The target is Omega-protein from Gammaproteobacteria, or possibly one domain of it. Its site is mostly loop, with an acidic stretch near the N-terminus and basic side chains nearby. The binder is an antibody Fv, with heavy (HC) and light (LC) chains each numbered sequentially.

Target: MDPVQMPELICETVEDHYVLRDGASGMFLAASKFPRNRETRAPYIEELLPHKSEIDPKYNFLMEAPLEDDAGNKTLVRFSRKTKEQYVQTEIDKKATGWKAYHEGGKWVVTKPEKKKAVKKKSPVKKKAKKKVAKKAARKTSVP

Starting binder: VH: QVQLVQSGAEVKKPGSSVKVSCKASGYTFLSNESHWVRQAPGQGLEWMGWITLFNGETQYNEKFKGRVTITADKSTSTAYMELSSLRSEDTAVYYCARYQPERRYWGQGTTVTVSS VL: DIQMTQSPSSLSASVGDRVTITCKASQNIDFWLAWYQQKPGKAPKSLISSDGTLQSGVPSRFSGSGSGTDFTLTISSLQPEDFATYFCQQNVNRKYTFGQGTKVEIK

Modelled complex:
């Protein structure tokens, strides 16, 4: 897949923007000034939609995923090392809520915690709120 | 081709508020950061904050103690900076600036004079 | 917060001189430092972006160097149009800090 410029998506630690790339674990966002800026993250599904015409059609199934869980948290792309497939989940403060969806038999199948819909909605960026920097090395499959 | 056009000069009394606008034109895509920087007479540049037009995320310089609010209207490609509880030391030229992958663009500046 | 200290605060030089402006950060900013030029009554203009790239349309006589805490803007052969104030700026953690500026006067 040719890299997809996403100048609307600003990096967290320095003034740079993201580029959508793909690798062995599927799609990911990488800093445009890599390797001088090494920031990467998983894309939210809603971030892919404006760029659908630039994204390899093999990823179209991801853009058909649910955009939110029941609580309104946004879905993002992850990769399962166990099944070797991409799936979507929601997170609050970089922690999984337990809501997930998998593409099975041509449709998205949701798995969620029993009656656990009270997980706090992840807000869009708040005024004066500082971005949280992940402190631990993430072994999450959504990061290439 | 990209131009940032700011609203006109303002004269304000202490304790009031000012809202400065910054409209971008000359290209089709402005889903990036809009910054506000001020410069008091004879002084250097002071960063006030930014907003990301894509999702409305903001960050502010703590010096302003919550007196600054930055907003944006994505449909008109316009960013706004509002500074409340004005003091005489807020007299300055206020600039907007936008990040672009190739360069940063600056508005022409808006002079705000705070006097009794 | 990261503080940026420029020196000198002002200087006078002749056309053709080599001019050096320094900028010191209060803590390590790696190489994430930009340089701006501002002429009287005008908005700042980008000279060198925070990744060290000379901006399009900026003369090659301008160059930036340094890393960590100590940075230098060099004008290799000063021209009359270089009369201006120069600012460094860091953007680590997307909190911008400017140096206080260096005024360059042509003699």
């Amino acid at each position: 897949m040719d890299p997809v410029q996403m100048p609307e998506l600003i990096c967290e630690t320095v003034e740079d923007h993201y580029v959508l790339r793909d690798g062995a674990s599927g799609m990911f966002l990488a800093a445009s000034k890599f390797p001088r800026n090494r920031e990467t993250r998983a894309p939210y599904i809603e971030e892919l939609l404006p760029h659908k015409s630039e994204i390899d059609p093999k990823y179209n199934f991801l853009m058909e995923a649910p955009l939110e869980d029941d609580a309104g948290n946004k879905t993002l792309v992850r990769f399962s090392r166990k099944t070797k497939e991409q799936y979507v989940q929601t997170e609050i403060d970089k922690k999984a809520t337990g809501w997930k969806a998998y593409h099975e038999g041509g449709k998205w199948v949701v798995t969620k915690p029993e009656k656990k819909k009270a997980v706090k909605k992840k807000s869009p960026v708040k005024k004066k709120a500082k971005k949280k920097v992940a402190k631990k090395a993430a072994r999450k499959t959504s990061v290439p | 081709q990209v131009q940032l056009v700011q609203s006109g000069a303002e004269v304000k009394k202490p304790g009031s508020s000012v809202k400065v606008s910054c409209k971008a034109s000359g290209y089709t895509f402005l889903s990036n950061e809009s910054h506000w920087v001020r410069q008091a007479p004879g002084q250097g540049l002071e960063w006030m904050g930014w907003i990301t037009l894509f999702n409305g995320e903001t960050q502010y310089n703590e010096k302003f103690k919550g007196r600054v609010t930055i907003t944006a209207d994505k449909s008109t490609s316009t960013a706004y900076m509002e500074l409340s509880s004005l003091r005489s030391e807020d007299t300055a030229v206020y600039y907007c600036a936008r990040y672009q992958p190739e360069r940063r663009y600056w508005g022409q500046g808006t002079t705000v004079t705070v006097s009794s | 917060d990261i503080q940026m200290t420029q020196s000198p605060s002002s200087l006078s030089a002749s056309v053709g001189d080599r001019v050096t402006i320094t900028c010191k950060a209060s803590q390590n900013i790696d190489f994430w430092l930009a340089w701006y030029q501002q002429k009287p009554g005008k908005a700042p203009k980008s000279l060198i972006s925070s990744d060290g790239t000379l901006q399009s349309g900026v003369p090659s006589r301008f160059s930036g160097s340094g890393s960590g805490t100590d940075f230098t803007l060099t004008i290799s052969s000063l021209q009359p149009e270089d009369f201006a104030t120069y600012f460094c700026q860091q953007n680590v953690n997307r909190k911008y800090t400017f140096g206080q500026g260096t005024k360059v006067e042509i003699k």

Every structure and effect here comes from comparing computed models, and none is measured. Each round edits the best design so far, called the reference, beginning with the starting binder.

## Round 1: HC E33L

HC Glu33, in CDR-H1, rests against target Ile10, close to the like charge of Glu15. Carrying E33L, the binder is predicted to bind about as well as the reference. Leucine keeps the Ile10 contact as the pose shifts, so the repulsion it removes may cost little. The edit is dropped.

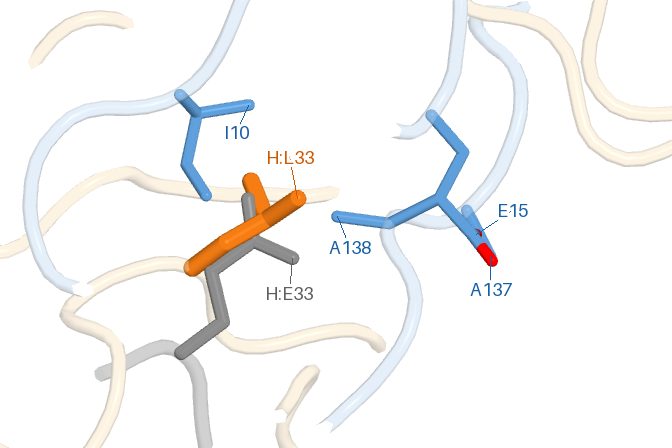
HC E33L near target Ile10 and Glu15, with the old side chain gray, the new one orange and the target blue. Here and below, any dashes link polar atoms that lie close in one sampled model; the text counts only contacts that most of the models share.

## Round 2: HC E33N and R104Y

HC Glu33 touches target Ile10, while HC Arg104, in CDR-H3, forms a salt bridge with target Glu15. If you make E33N and R104Y, predicted binding goes down. Asparagine only grazes the target, and tyrosine offers Glu15 a neutral hydrogen bond. The pose shifts, and HC Tyr99 loses its hydrogen bond to target His17. Either edit could be responsible, and neither is kept.

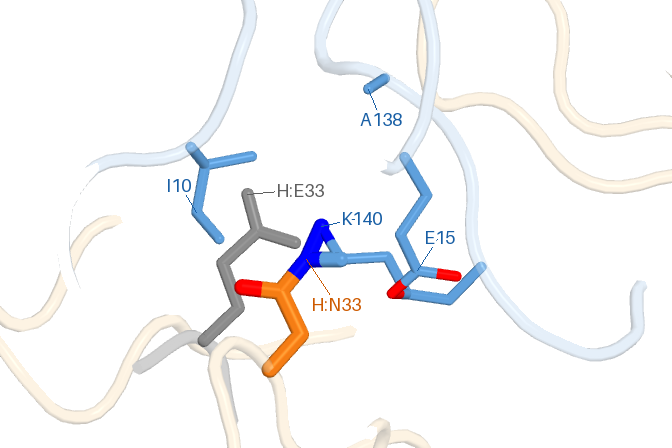
HC E33N with target Ile10 and Glu15.

## Round 3: HC Y99S

HC Tyr99, in CDR-H3, lies against target Ile10, Glu15, Asp16 and His17, and hydrogen-bonds to His17. We flag Y99S as probably looser than the reference in the model. Serine hydrogen-bonds to Glu15 but is presumably too small to replace the ring's broad contact. Tyrosine stays.

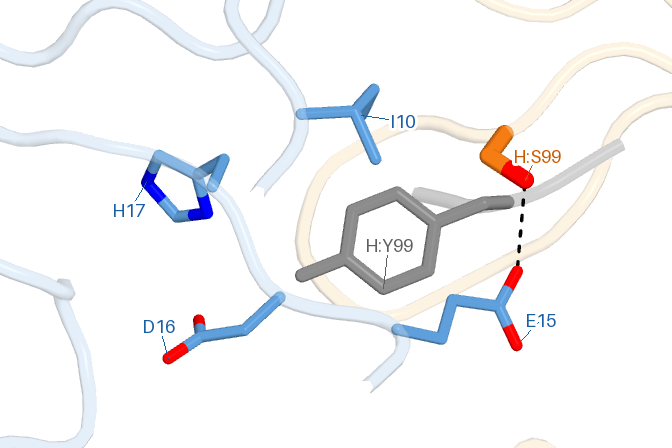
HC Y99S among target Ile10, Glu15, Asp16 and His17.

## Round 4: LC D51E and R94F

LC Asp51, in CDR-L2, pairs with target Lys33 and makes a backbone hydrogen bond with Arg36. LC Arg94, in CDR-L3, touches target Ile10 and Glu12 and hydrogen-bonds to the Cys11 backbone. The modeled complex suggests that D51E with R94F greatly loosens binding. No reliable pose emerges, and both are dropped. Phenylalanine's side chain cannot donate a hydrogen bond, but the longer acid may also matter.

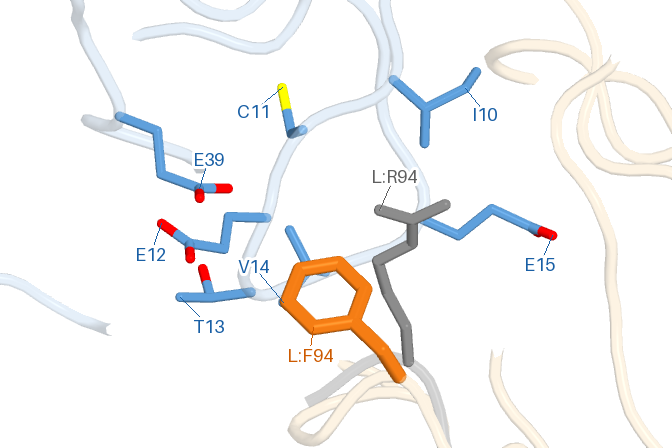
LC R94F, overlaid on the reference pose beside target Ile10 through Glu15.

## Round 5: LC F31Y and R94Y

LC Phe31, in CDR-L1, leans on target Arg36, and LC Arg94 holds the target's Cys11 backbone. Carrying F31Y and R94Y, the binder is severely impaired in predicted binding. Its placement is uncertain, and both are discarded. An aromatic at LC 94 may suit this acidic loop poorly, though neither ring is tested alone.

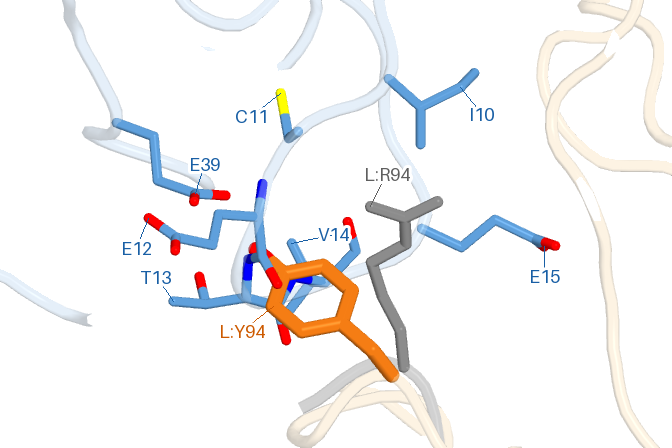
LC R94Y, overlaid on the reference pose beside target Ile10 through Glu15.

## Round 6: HC Q100H and LC V92I

HC Gln100, in CDR-H3, has no steady target contact, and LC Val92, in CDR-L3, grazes target Thr13. If you make Q100H and V92I, predicted binding goes up. Histidine brushes target Pro7, and isoleucine reaches toward Val14 as well as Thr13. HC Ser31 gains contact with target Ile10, while LC Asp51 loses its bond to Arg36. Slightly fuller packing may help, but credit cannot be divided. Both edits enter the reference.

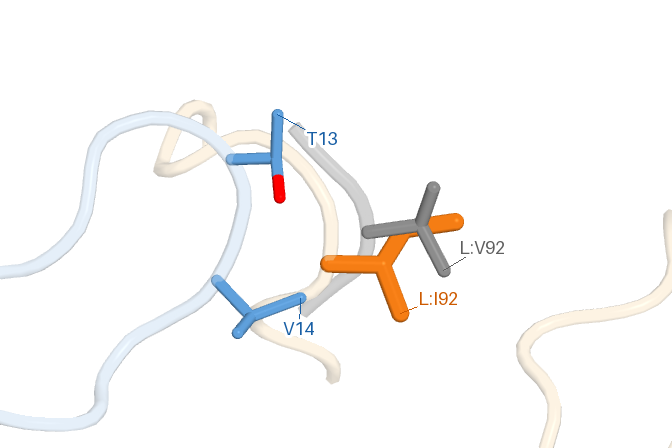
LC V92I beside target Thr13 and Val14.

## Round 7: HC R104F and LC D51E

HC Arg104 pairs with target Glu15, and LC Asp51 touches target Lys33. We flag R104F with D51E as probably far looser in the model. There is no dependable pose to inspect. Losing the salt bridge is a plausible cause, although D51E also accompanies the drop in round 4. Neither is retained.

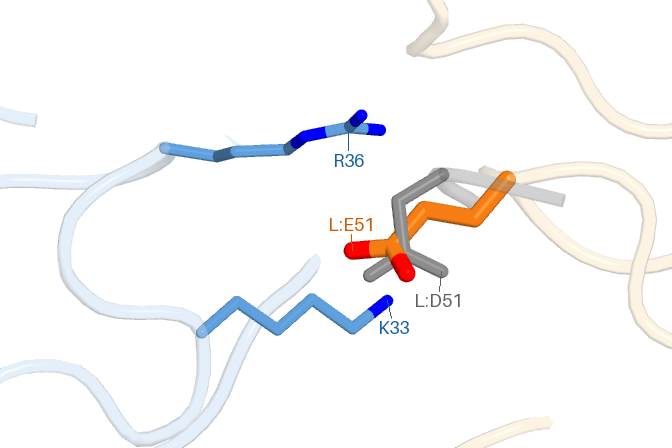
LC D51E near target Lys33 and Arg36.

## Round 8: HC G56W

HC Gly56, in CDR-H2, makes no lasting target contact. The modeled complex suggests that G56W leaves binding essentially unchanged. Tryptophan finds no partner either, so its bulk probably lies outside the interface. Glycine stays.

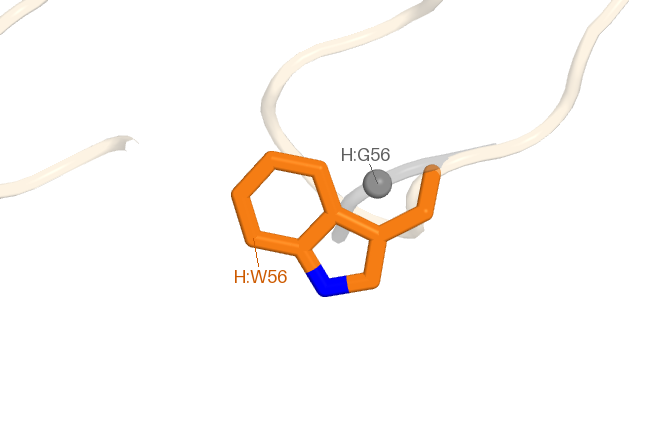
HC G56W, with no target residue close enough to draw.

## Round 9: HC R104L

Here HC Arg104, the salt-bridge partner of target Glu15, changes alone. Carrying R104L, the binder is predicted to be much weaker than the reference. Leucine touches Glu15 but cannot balance its charge. This suggests that the positive charge matters, consistent with the tyrosine and phenylalanine variants. Arginine remains.

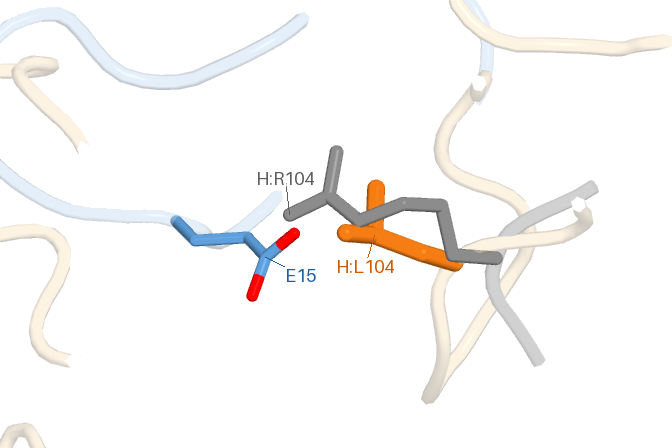
HC R104L beside target Glu15.

## Round 10: HC L30A and LC N93Y

HC Leu30, in CDR-H1, skims target Pro7 and Glu8. LC Asn93, in CDR-L3, bonds backbone to backbone with target Thr13. If you make L30A and N93Y, computed binding falls. Tyrosine preserves the backbone bond, but alanine loses touch, and neighboring HC Phe29 leaves target Glu8, Pro50 and His51. Leucine may support its loop, though the edits are not separated. Both are dropped.

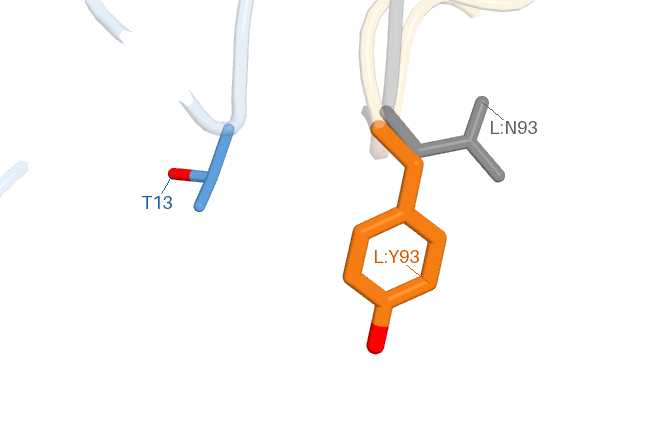
LC N93Y beside target Thr13.

## Round 11: HC T52D

HC Thr52, in CDR-H2, has no steady partner on the target. We flag T52D as probably tighter than the reference in the model. Aspartate has no partner either, so the contacts do not explain the gain. T52D joins the reference.

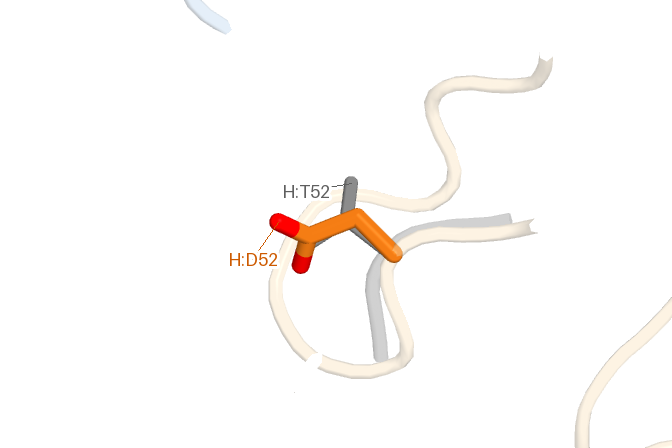
HC T52D, with no target residue within drawing range.

## Round 12: HC S31I and Y99F

HC Ser31 touches target Ile10. HC Tyr99 covers target Ile10, Glu15 and His17, hydrogen-bonding to the last. The modeled complex suggests that S31I with Y99F sharply loosens binding. The pose is unresolved. The missing tyrosine hydroxyl, crowding by isoleucine, or both could be responsible. Neither edit is kept.

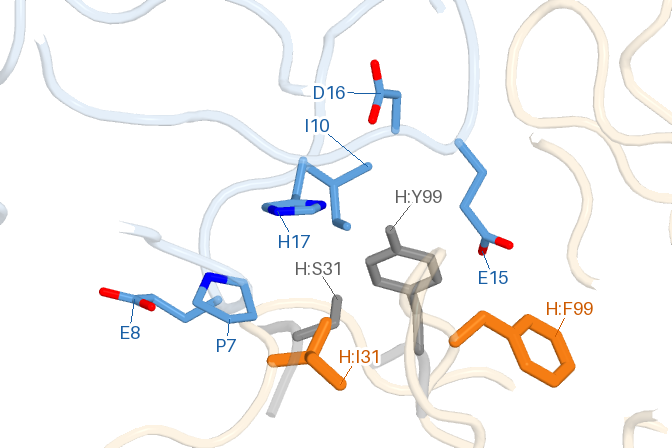
HC S31I and Y99F, overlaid on the reference pose near target Ile10, Glu15 and His17.

## Round 13: HC N55S and R104L

HC Asn55, in CDR-H2, makes no steady contact, while HC Arg104 pairs with target Glu15. Carrying N55S and R104L, the binder is greatly impaired in predicted binding. No trustworthy pose results. R104L alone causes a large drop in round 9, so it probably accounts for this one. Both are discarded.

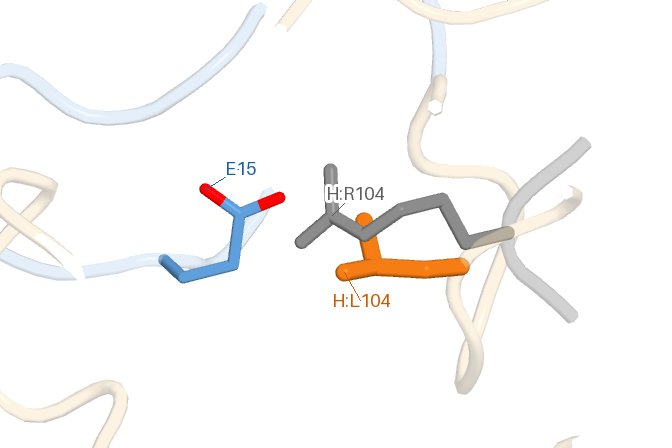
HC R104L and target Glu15.

## Round 14: LC F31G

The LC Phe31 ring rests on target Arg36. If you make F31G, predicted binding stays about level. The pose shifts: LC Gly31 and Asp30 make backbone hydrogen bonds with Arg36, and LC Trp32 settles against it. These contacts may compensate for the ring. The reference keeps phenylalanine.

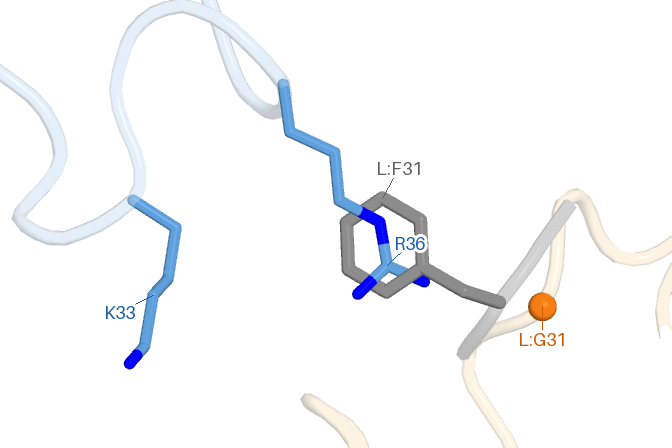
LC F31G near target Lys33 and Arg36.

## Round 15: HC F29L and LC Y96F

HC Phe29, in CDR-H1, contacts target Pro7, Glu8, Pro50 and His51. LC Tyr96, in CDR-L3, hydrogen-bonds to target Glu15. We flag F29L with Y96F as probably indistinguishable from the reference in the model. In a shifted pose, leucine only skims its patch, and phenylalanine touches Glu15 without the hydrogen bond. Both original interactions look dispensable, unless the edits offset each other. Neither edit is adopted.

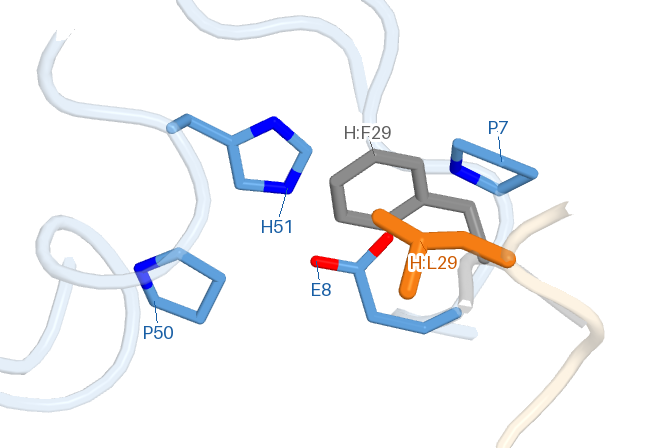
HC F29L near target Pro7, Glu8, Pro50 and His51.

## Round 16: HC L30T and LC F31D

HC Leu30 grazes target Pro7 and Glu8, and LC Phe31 lies against target Arg36. The modeled complex suggests that L30T with F31D loosens binding. Threonine keeps the light contacts, and aspartate gains a salt bridge and a backbone hydrogen bond with Arg36. However, the pose shifts and HC His100 leaves target Pro7. A new charge pair thus guarantees no predicted gain. Either edit may be the cause, and both are dropped.

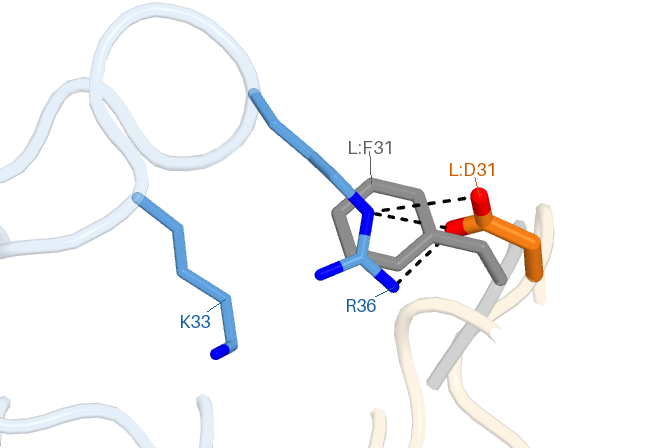
LC F31D near target Lys33 and Arg36.

## Round 17: HC T58I and LC R94K

HC Thr58, in CDR-H2, has no steady contact. LC Arg94 now lies along target Glu12, Thr13 and Val14, still bonded to the Cys11 backbone. Carrying T58I and R94K, the binder is improved in predicted binding. Isoleucine stays clear of the target, while lysine keeps arginine's contacts and adds Ile10 as the pose shifts. Unlike the aromatics, lysine remains flexible and positive, which may suit this loop, though T58I could contribute indirectly. Both are kept.

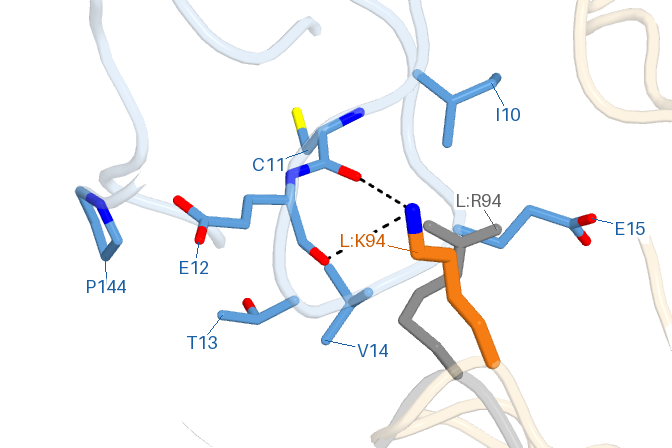
LC R94K along target Ile10 through Glu15.

## The resulting design

The best design carries HC T52D, Q100H and T58I with LC V92I and R94K. It is predicted to bind far better than the start, with a confidently modeled interface.

Final binder: VH: QVQLVQSGAEVKKPGSSVKVSCKASGYTFLSNESHWVRQAPGQGLEWMGWIDLFNGEIQYNEKFKGRVTITADKSTSTAYMELSSLRSEDTAVYYCARYHPERRYWGQGTTVTVSS VL: DIQMTQSPSSLSASVGDRVTITCKASQNIDFWLAWYQQKPGKAPKSLISSDGTLQSGVPSRFSGSGSGTDFTLTISSLQPEDFATYFCQQNINKKYTFGQGTKVEIK

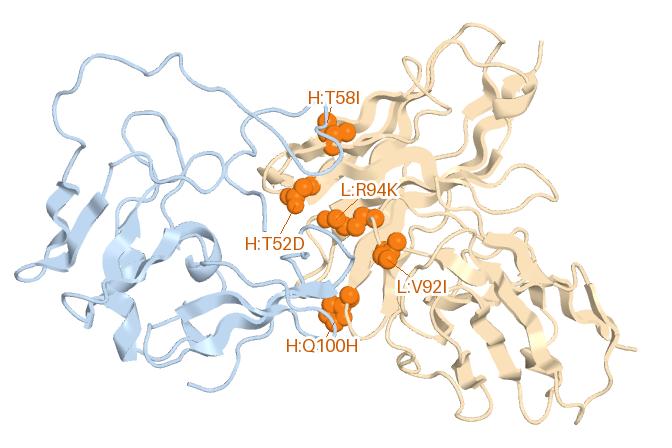
The whole final complex, with the target pale blue, the binder pale orange and the changed side chains as orange spheres.

## What this target wants

The predictions favor a binder built around the target's Pro7 to His17 stretch. The clearest preferences are arginine at HC 104 to pair with Glu15, and tyrosine at HC 99 to cover Ile10 and hydrogen-bond to His17. At LC 94, a flexible, positive side chain appears best suited to reach the Cys11 backbone. LC Trp32 and Asp51 meet target Lys33 at the flank.

At the margins, the models favor aspartate at HC 52 and, as a pair, HC His100 with LC Ile92. They tolerate leucine at HC 33, tryptophan at HC 56 and glycine at LC 31.

Above all, they argue against neutralizing HC 104 or shrinking HC 99. Aromatics at LC 94, glutamate at LC 51 and smaller residues at HC 30 also look unfavorable, though each is seen only alongside another edit.